# Side-chain changes in a minibinder for a DUF433 protein

The target was a DUF433 domain-containing protein from Anaerolineae.

Target sequence: MIDLPETVALPIKMDKNGAIHVSGTRVTLDTLIACYQQGDTPEMIHDGFPTVPLTDIYAVIAYYLGHQEEVHNYLRQRDQAAAKTRQAIESAYPPEQQARTEYFRTLLAGKRKNKKS

Starting binder sequence: SREELDRQVDQLIRIAESEAKDPELREKAREIRAAALSPLEKAKETLTAIGDGEPSEAFFLALVDVLAGAVEEGGDRDEAIRIFRRAEFFMFYQ

Predicted starting complex, target first:
């Protein structure tokens, strides 16, 4: 006989800096949702981040689909902080390296727009 | 060129080896070098071997060179983007 619990705990926890981590790993909610928005399946995400159990990836995506506005608000604030960190570090890169990094970042941004129809 | 891409892949692996604190990473690097893998596959396996550790700036820049070179030589662009995203996550999202 199957035992049907009323709730299931999400495998996420916010650290002292406000970043939400998945399954006790360094992988963040930001990363999993970004991959999903770009069209990755949970299995593809697991291939890229094998320290996060596949079941936990599915649970996080299911939560996201039911709480999209709340999660998007969180992600916007996180993206601003990450962009400031990138600018501080990347300003010292050689110009050729900056161009290659920006090439991939542009491709990544274009992929997100194509998914958001 | 393919010769330049192969050189970039070797440089990437060498950086990972030189920065390794874990002897298991050095053994994994040997395995990756010997494997019949594409440049993108070697880049992905090298990044995976670093694990949850933060890649150095030197490693990150070498990785971007490999990804760019692989795409120029006809490699899978979507896979290169996925590898870049994973590396950028560990560099900037803490």
């Amino acid at each position: 006989m199957i035992d049907l619990p009323e709730t299931v705990a999400l495998p996420i926890k916010m650290d002292k800096n406000g970043a939400i981590h998945v399954s006790g790993t360094r992988v963040t909610l930001d990363t999993l949702i970004a991959c999903y928005q770009q069209g990755d399946t949970p299995e593809m995400i697991h291939d890229g981040f094998p320290t996060v159990p596949l079941t936990d990836i599915y649970a996080v995506i299911a939560y996201y689909l039911g709480h999209q506005e709340e999660v998007h608000n969180y992600l916007r604030q996180r993206d601003q902080a990450a962009a400031k960190t990138r600018q501080a570090i990347e300003s010292a890169y050689p110009p050729e390296q900056q161009a290659r990094t920006e090439y991939f970042r542009t491709l990544l941004a274009g992929k997100r727009k194509n998914k958001k129809s | 060129s393919r010769e330049e891409l192969d050189r970039q892949v070797d440089q990437l692996i060498r950086i990972a080896e030189s920065e390794a604190k874990d002897p298991e990473l050095r053994e994994k690097a040997r395995e990756i070098r010997a494997a019949a893998l594409s440049p993108l596959e070697k880049a992905k396996e090298t990044l995976t071997a670093i694990g949850d550790g933060e890649p150095s700036e030197a490693f990150f820049l070498a990785l971007v060179d490999v990804l760019a070179g692989a795409v120029e030589e006809g490699g899978d662009r979507d896979e290169a983007i996925r590898i870049f995203r994973r590396a950028e996550f560990f560099m900037f999202y803490q």

All structures and outcomes described here were predicted by computer, and none was tested in the laboratory.

## F84K

Replacing F84, in helix 5 of the binder, with lysine gave a mutant that ranked far worse than the starting design, which remained the template. The phenylalanine ring had rested against target T101 and F104; with lysine, the binder could not be placed reliably. A flexible, charged chain was probably a poor substitute for a broad ring on this largely nonpolar patch.

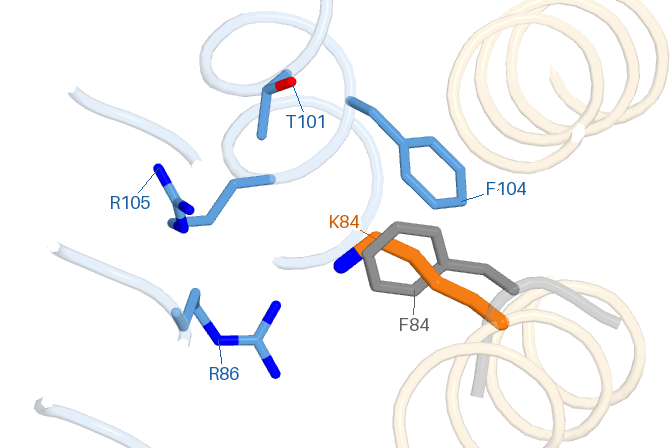
F84K with target R86, T101, F104 and R105, showing the old side chain in gray, the new one in orange and target residues in blue. Dashes in these pictures mark polar contacts in a single prediction; the text counts only contacts that most of the models share.

## E88D

The E88D mutant, with a shorter acid in helix 5, ranked better and became the template. Glutamate had formed a salt bridge with target R105. Aspartate kept it and also paired with target R86, although the like charge of target E90 remained nearby. The shorter chain seemed to place its carboxylate more favorably between the arginines. Packing shifted elsewhere too: binder F84 gained contact with target R105, while binder V64 left target F104.

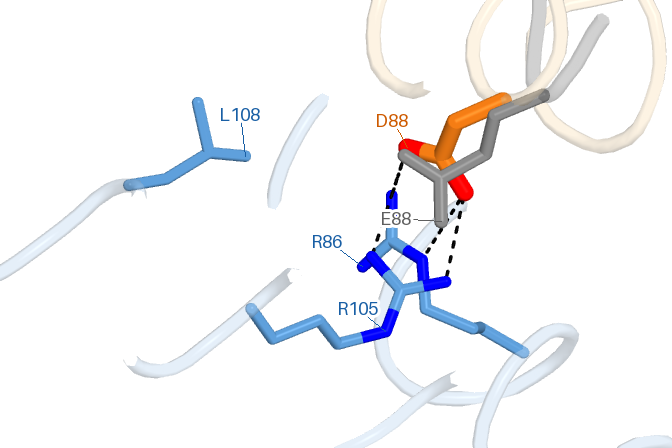
E88D with target R86, R105 and L108.

## I15L

In helix 1, I15L left the ranking about the same and was not kept. Neither residue made lasting contact with the target, so this exchange of similar hydrophobic side chains presumably had little bearing on the interface.

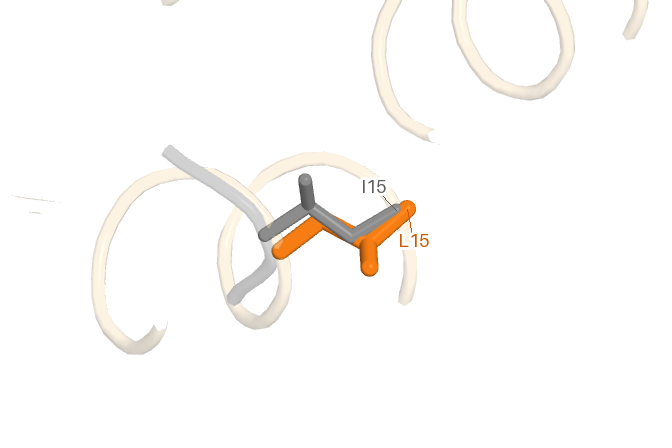
I15L, with no target residue near enough to be drawn.

## T48F, E57F, L61A and F84R

A mutant combining T48F in helix 3, E57F and L61A in helix 4, and F84R ranked far worse. In the template, binder T48 had touched target P50, binder E57 target Y93, and binder L61 target Y93 and Q97. The mutant had no dependable placement from which to read new contacts. Putting a charge at position 84 again was a plausible cause, but any of the changes could have contributed.

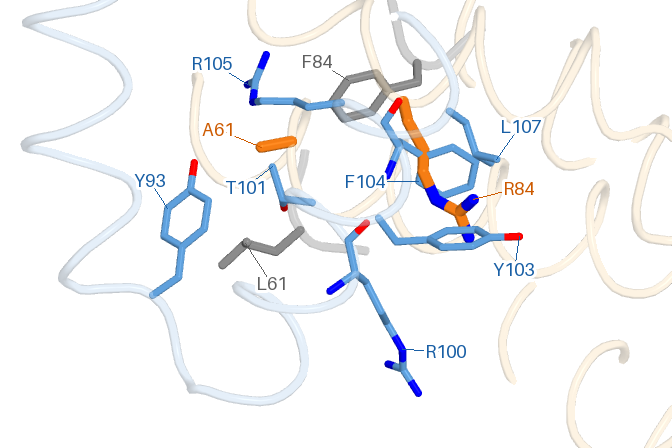
F84R and L61A laid onto the template's pose, with target residues including Y93, T101, F104 and R105.

## F84L

With F84L alone, the design ranked far worse. Phenylalanine had spanned target T101, F104, R105 and L108, whereas leucine left the binder's position uncertain. Since leucine is uncharged and hydrophobic, this site appeared to require the size or flat shape of the ring as well as its nonpolar character.

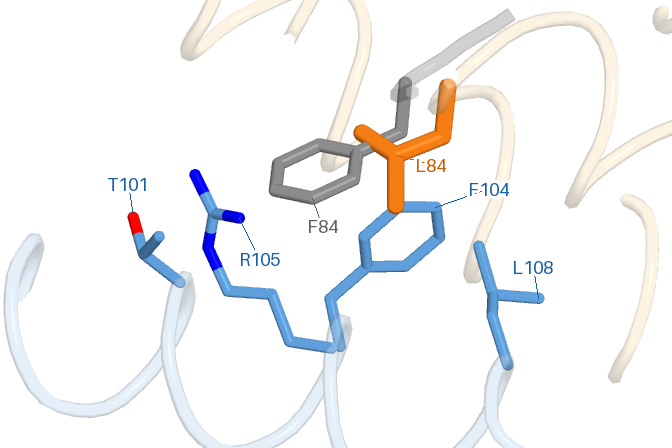
F84L with target T101, F104, R105 and L108.

## R77H

The helix 5 change R77H ranked worse than the template. Arginine had lain against target L107, whereas histidine hydrogen-bonded to target Y103. Farther away, binder D52 lost its backbone hydrogen bond to target R26. Arginine's long stem can serve as a hydrophobic surface, and the new polar contact apparently did not repay these losses.

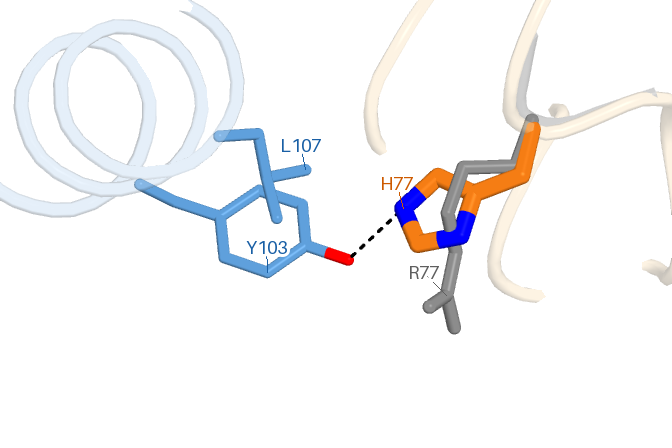
R77H with target Y103 and L107, the old binder laid onto the new pose.

## F92Q

The mutant carrying F92Q, at the end of helix 5, ranked worse. Phenylalanine had fitted against target R86, I89 and E90, but glutamine found no stable partner. The salt bridge from binder D88 to target R86 also disappeared, suggesting that the ring both covered the target helix and helped position that arginine.

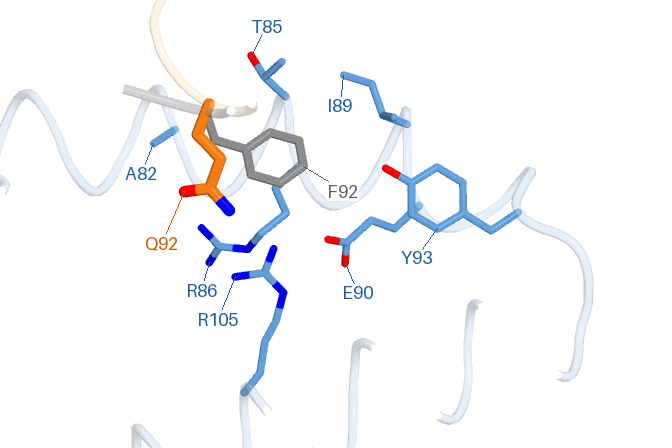
F92Q with target residues including R86, I89 and E90.

## E54Q, F84M, R86W and Q94E

Combining the loop changes E54Q and Q94E with F84M and R86W in helix 5 produced a far worse ranking. Binder Q54 lost the salt bridge to target R26, and binder E94 gave up a hydrogen bond to the same arginine while approaching the like charge of target D15. Methionine at position 84 kept only target F104 from the ring's former patch. Binder W86 added target G48 to its contact with F49. Lost polar bonds and reduced packing could both have mattered, but their effects were not separated.

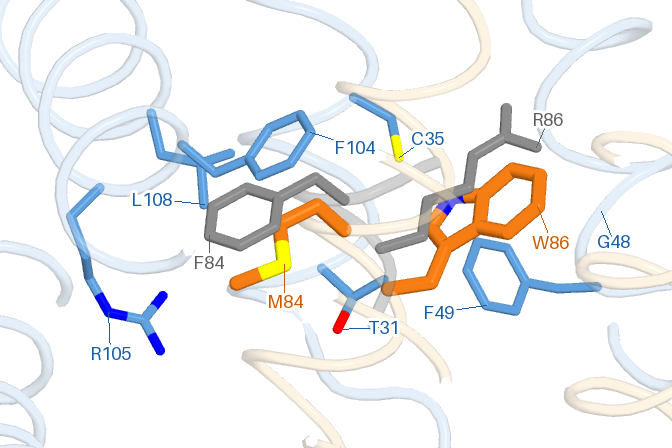
F84M and R86W with target residues including G48, F49, F104 and L108.

## E57A

E57A, in helix 4, made the design rank worse. Glutamate had leaned against target Y93, while alanine had no persistent target contact. The loss probably reflected reach, since even a charged residue can contribute packing through its methylene groups.

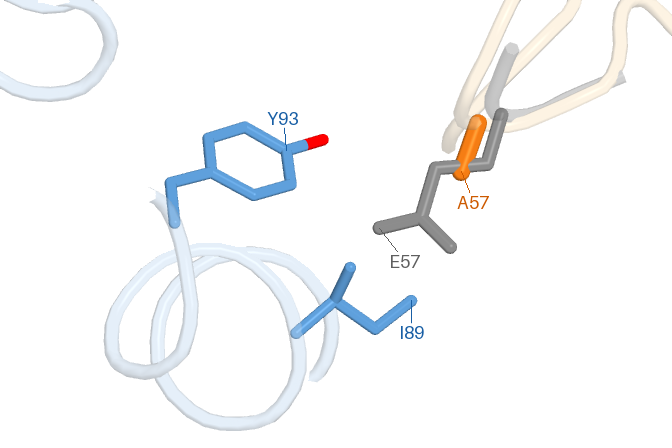
E57A with target I89 and Y93.

## E57G, D65L, F92L and Y93R

Together, E57G, D65L, F92L and Y93R ranked far worse, and no trustworthy complex emerged. Binder D65, in helix 4, had bonded to target Q97 and R100 in ways a leucine side chain cannot. Binder Y93, in the tail, had touched target D30 and A82 and hydrogen-bonded to R78 and D79. The side chains that packed at positions 57 and 92 were also replaced, and glycine tends to destabilize helices, so no single change could be blamed.

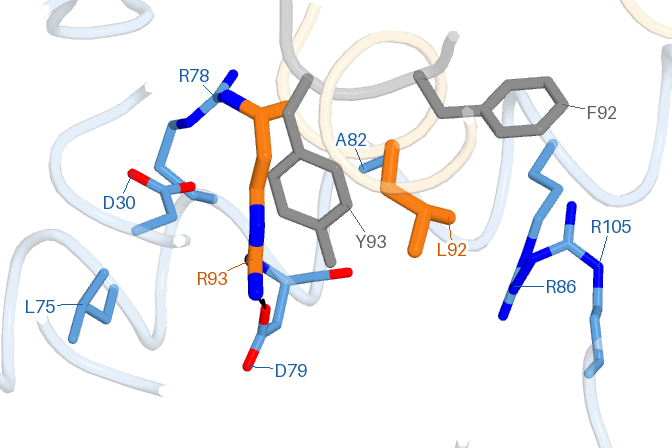
Y93R and F92L with target residues including D30, R78, D79, A82 and R86.

## D65N

The D65N mutant ranked level with the template and was not adopted. Aspartate had made a hydrogen bond to target Q97 and a salt bridge to R100; asparagine hydrogen-bonded to both. A neutral polar group thus seemed sufficient here.

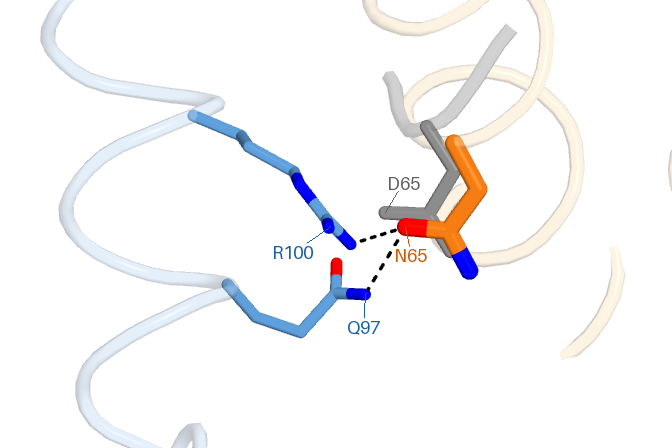
D65N with target Q97 and R100.

## R77D

Reversing a charge with R77D gave a worse ranking. Arginine's contact with target L107 vanished, and aspartate established nothing durable in its place. Taken with the histidine mutant, this suggested that position 77 benefited from a chain long enough to lie along the leucine.

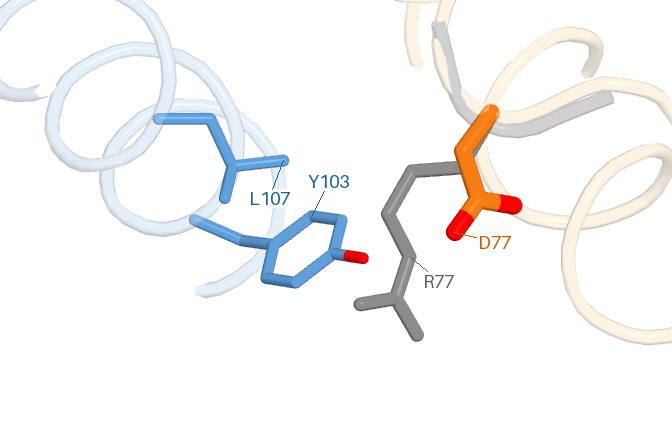
R77D with target Y103 and L107.

## F92I

F92I ranked worse than the template. Isoleucine retained target R86 but lost the ring's contacts with I89 and E90, and binder D52 also parted from target R26. As neither glutamine nor isoleucine matched phenylalanine, broad coverage appeared to matter beyond hydrophobicity alone.

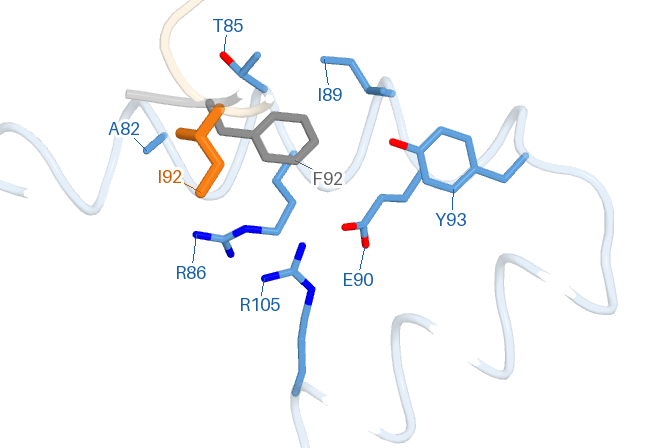
F92I with target residues including R86, I89 and E90.

## F89R

With F89R in helix 5, the mutant ranked better and took over as the template. Phenylalanine had sat against target D30, T31 and A34. Arginine preserved the T31 contact and formed salt bridges with target D30 and D79. A positive group probably suited these acidic neighbors better than a ring that could not offset their charge.

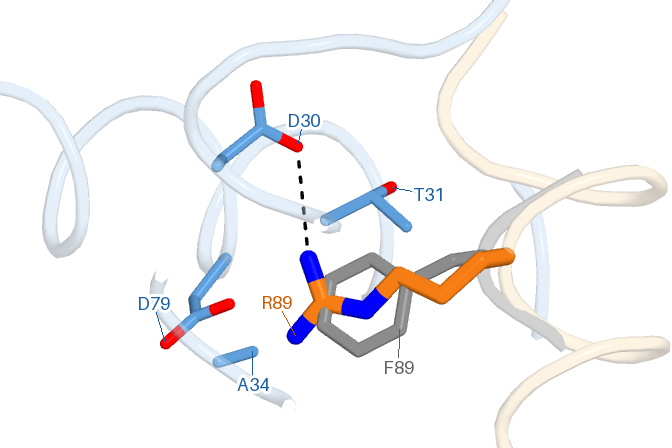
F89R with target D30, T31, A34 and D79.

## M91V

The M91V change, also in helix 5, ranked far worse. Methionine had only grazed target Y93, and valine made no regular contact, so direct packing explained little. However, binder R89 lost both salt bridges. Valine, branched close to the backbone and less suited to helices, may have disturbed this segment indirectly.

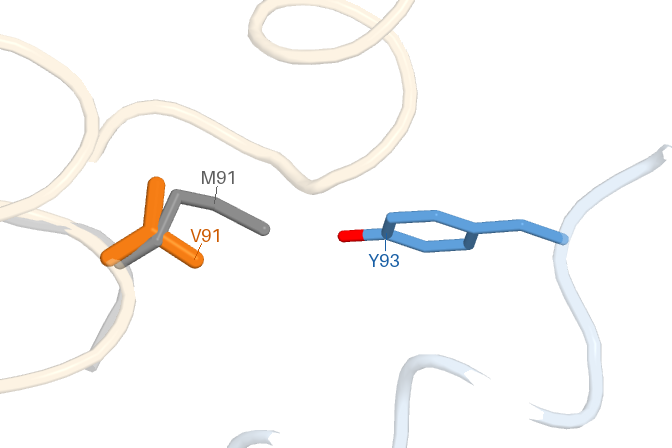
M91V with target Y93.

## D65Y, R82H, F90M and Q94T

The combination of D65Y, R82H, F90M and Q94T ranked far worse. Binder Y65 rested on target R100 without the former polar bonds. In helix 5, H82 lost target M44, and M90 merely brushed target F49 where phenylalanine had covered V27 and F49. Binder T94 lacked the hydrogen bond to target R26. Salt bridges to target D30 and D40 disappeared too, suggesting a cumulative loss.

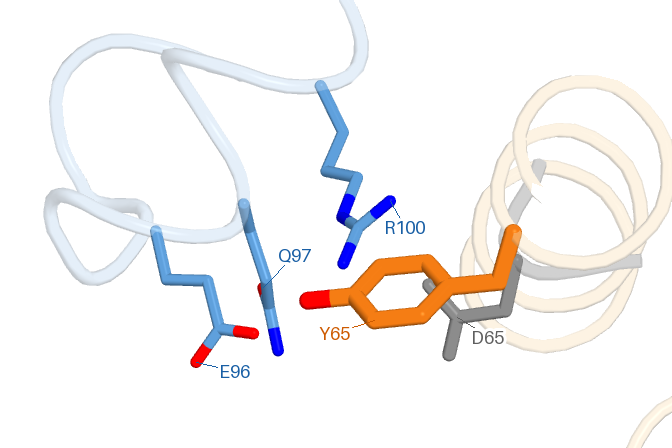
D65Y with target E96, Q97 and R100.

## D52E, E54M, D65N and I81L

The mutant bearing D52E, E54M, D65N and I81L ranked better, and all four changes entered the template. In the loop, the longer E52 kept aspartate's contacts with target R26 and T51 and added a hydrogen bond to the R26 backbone. In helix 5, L81 extended isoleucine's packing on target L107 and L108 to F104 and K111. Binder M54 gave up a marginal contact with target R26, while N65 hydrogen-bonded to target Q97 and R100. D65N had been neutral earlier, making positions 52 and 81 plausible contributors, though neither was tested alone.

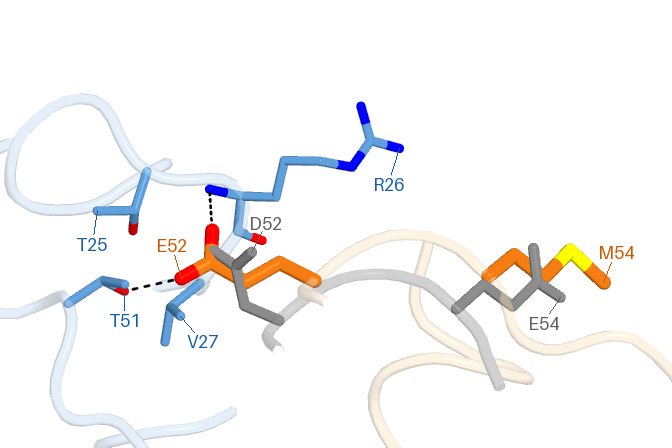
D52E and E54M with target T25, R26, V27 and T51.

## K44N, E52D, F60L and A68D

Introducing K44N, E52D, F60L and A68D led to a far worse ranking and an unresolved binding arrangement. Binder K44, in helix 3, had paired with target D47, and E52 had reached the backbone of target R26. In helix 4, F60 had touched target T101, and A68 target R100 and F104. Removing a charge pair, shortening two side chains and placing an acid beside an aromatic ring could each have been costly.

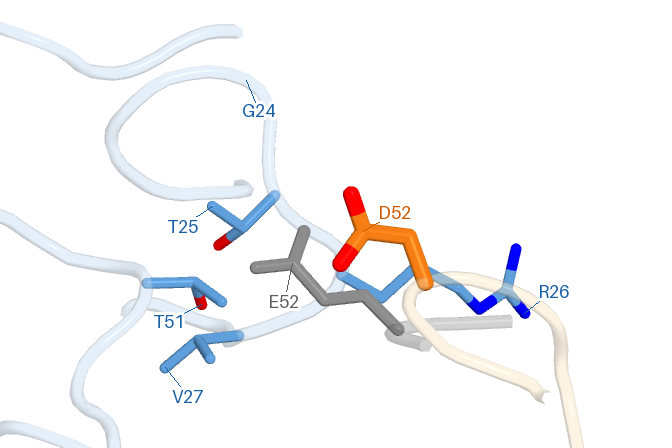
E52D with target G24, T25, R26, V27 and T51.

## R77V, L81F, R86S and R89Y

Changing helix 5 with R77V, L81F, R86S and R89Y made the mutant rank far worse. Binder V77 scarcely reached target L107, and F81 traded target F104 and K111 for Q38. Binder S86 lost the hydrogen bond to the backbone of target G48. Binder Y89 packed much as the original phenylalanine had, without arginine's bonds to target D30. These losses fitted the apparent value of long arginines along this helix, but their shares were unknown.

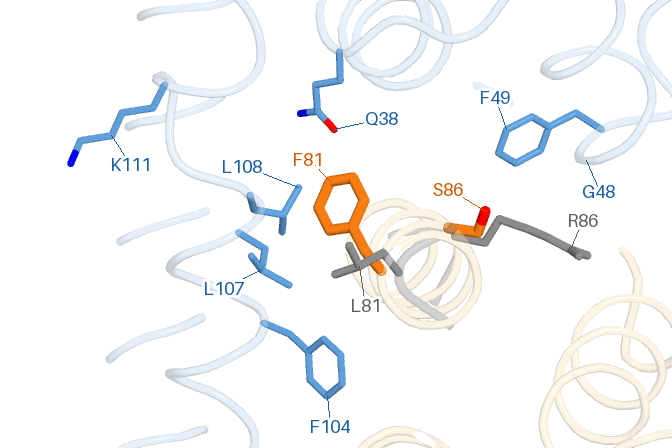
L81F and R86S with target residues including Q38, G48, F49, L107 and L108.

## The design with D52E, E54M, D65N, I81L, E88D and F89R

The best design carried these six changes. It ranked far better than the starting binder, and its interface was predicted with confidence.

Final binder sequence: SREELDRQVDQLIRIAESEAKDPELREKAREIRAAALSPLEKAKETLTAIGEGMPSEAFFLALVNVLAGAVEEGGDRDEALRIFRRADRFMFYQ

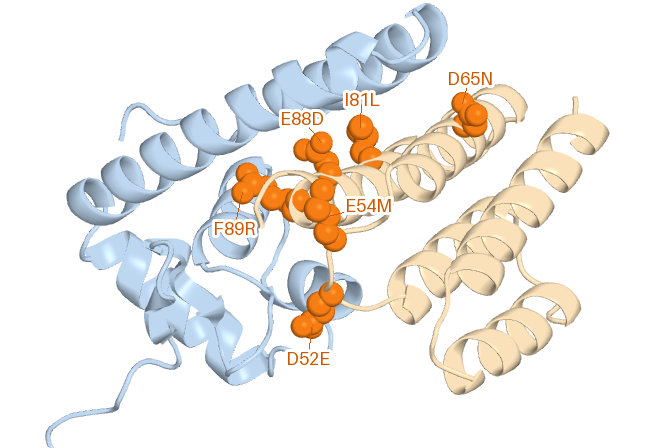
The whole final complex, with the target in pale blue, the binder in pale orange and side chains that differ from the start as orange spheres.

## What the predictions favored

Binder helix 5 carried most of the modelled interface. The predictions favored phenylalanine at position 84, against target T101, F104, R105 and L108, and at position 92, against target R86, I89 and E90. Leucine 81 and the long stem of arginine 77 extended the packing around target L107. Helix 4 added support, with glutamate preferred to alanine at 57 and either aspartate or asparagine accepted at 65.

At charged patches, the predictions favored complementary side chains of suitable length: aspartate 88 between target R86 and R105, and arginine 89 beside target D30. Glutamate 52 reached the backbone of target R26, although its individual benefit was not established.

The changes to avoid, by these predictions, were replacing the rings at 84 and 92 with aliphatic or polar chains, shortening residue 77, and putting valine at 91, where even a residue with almost no target contact appeared to support its neighbors' interactions.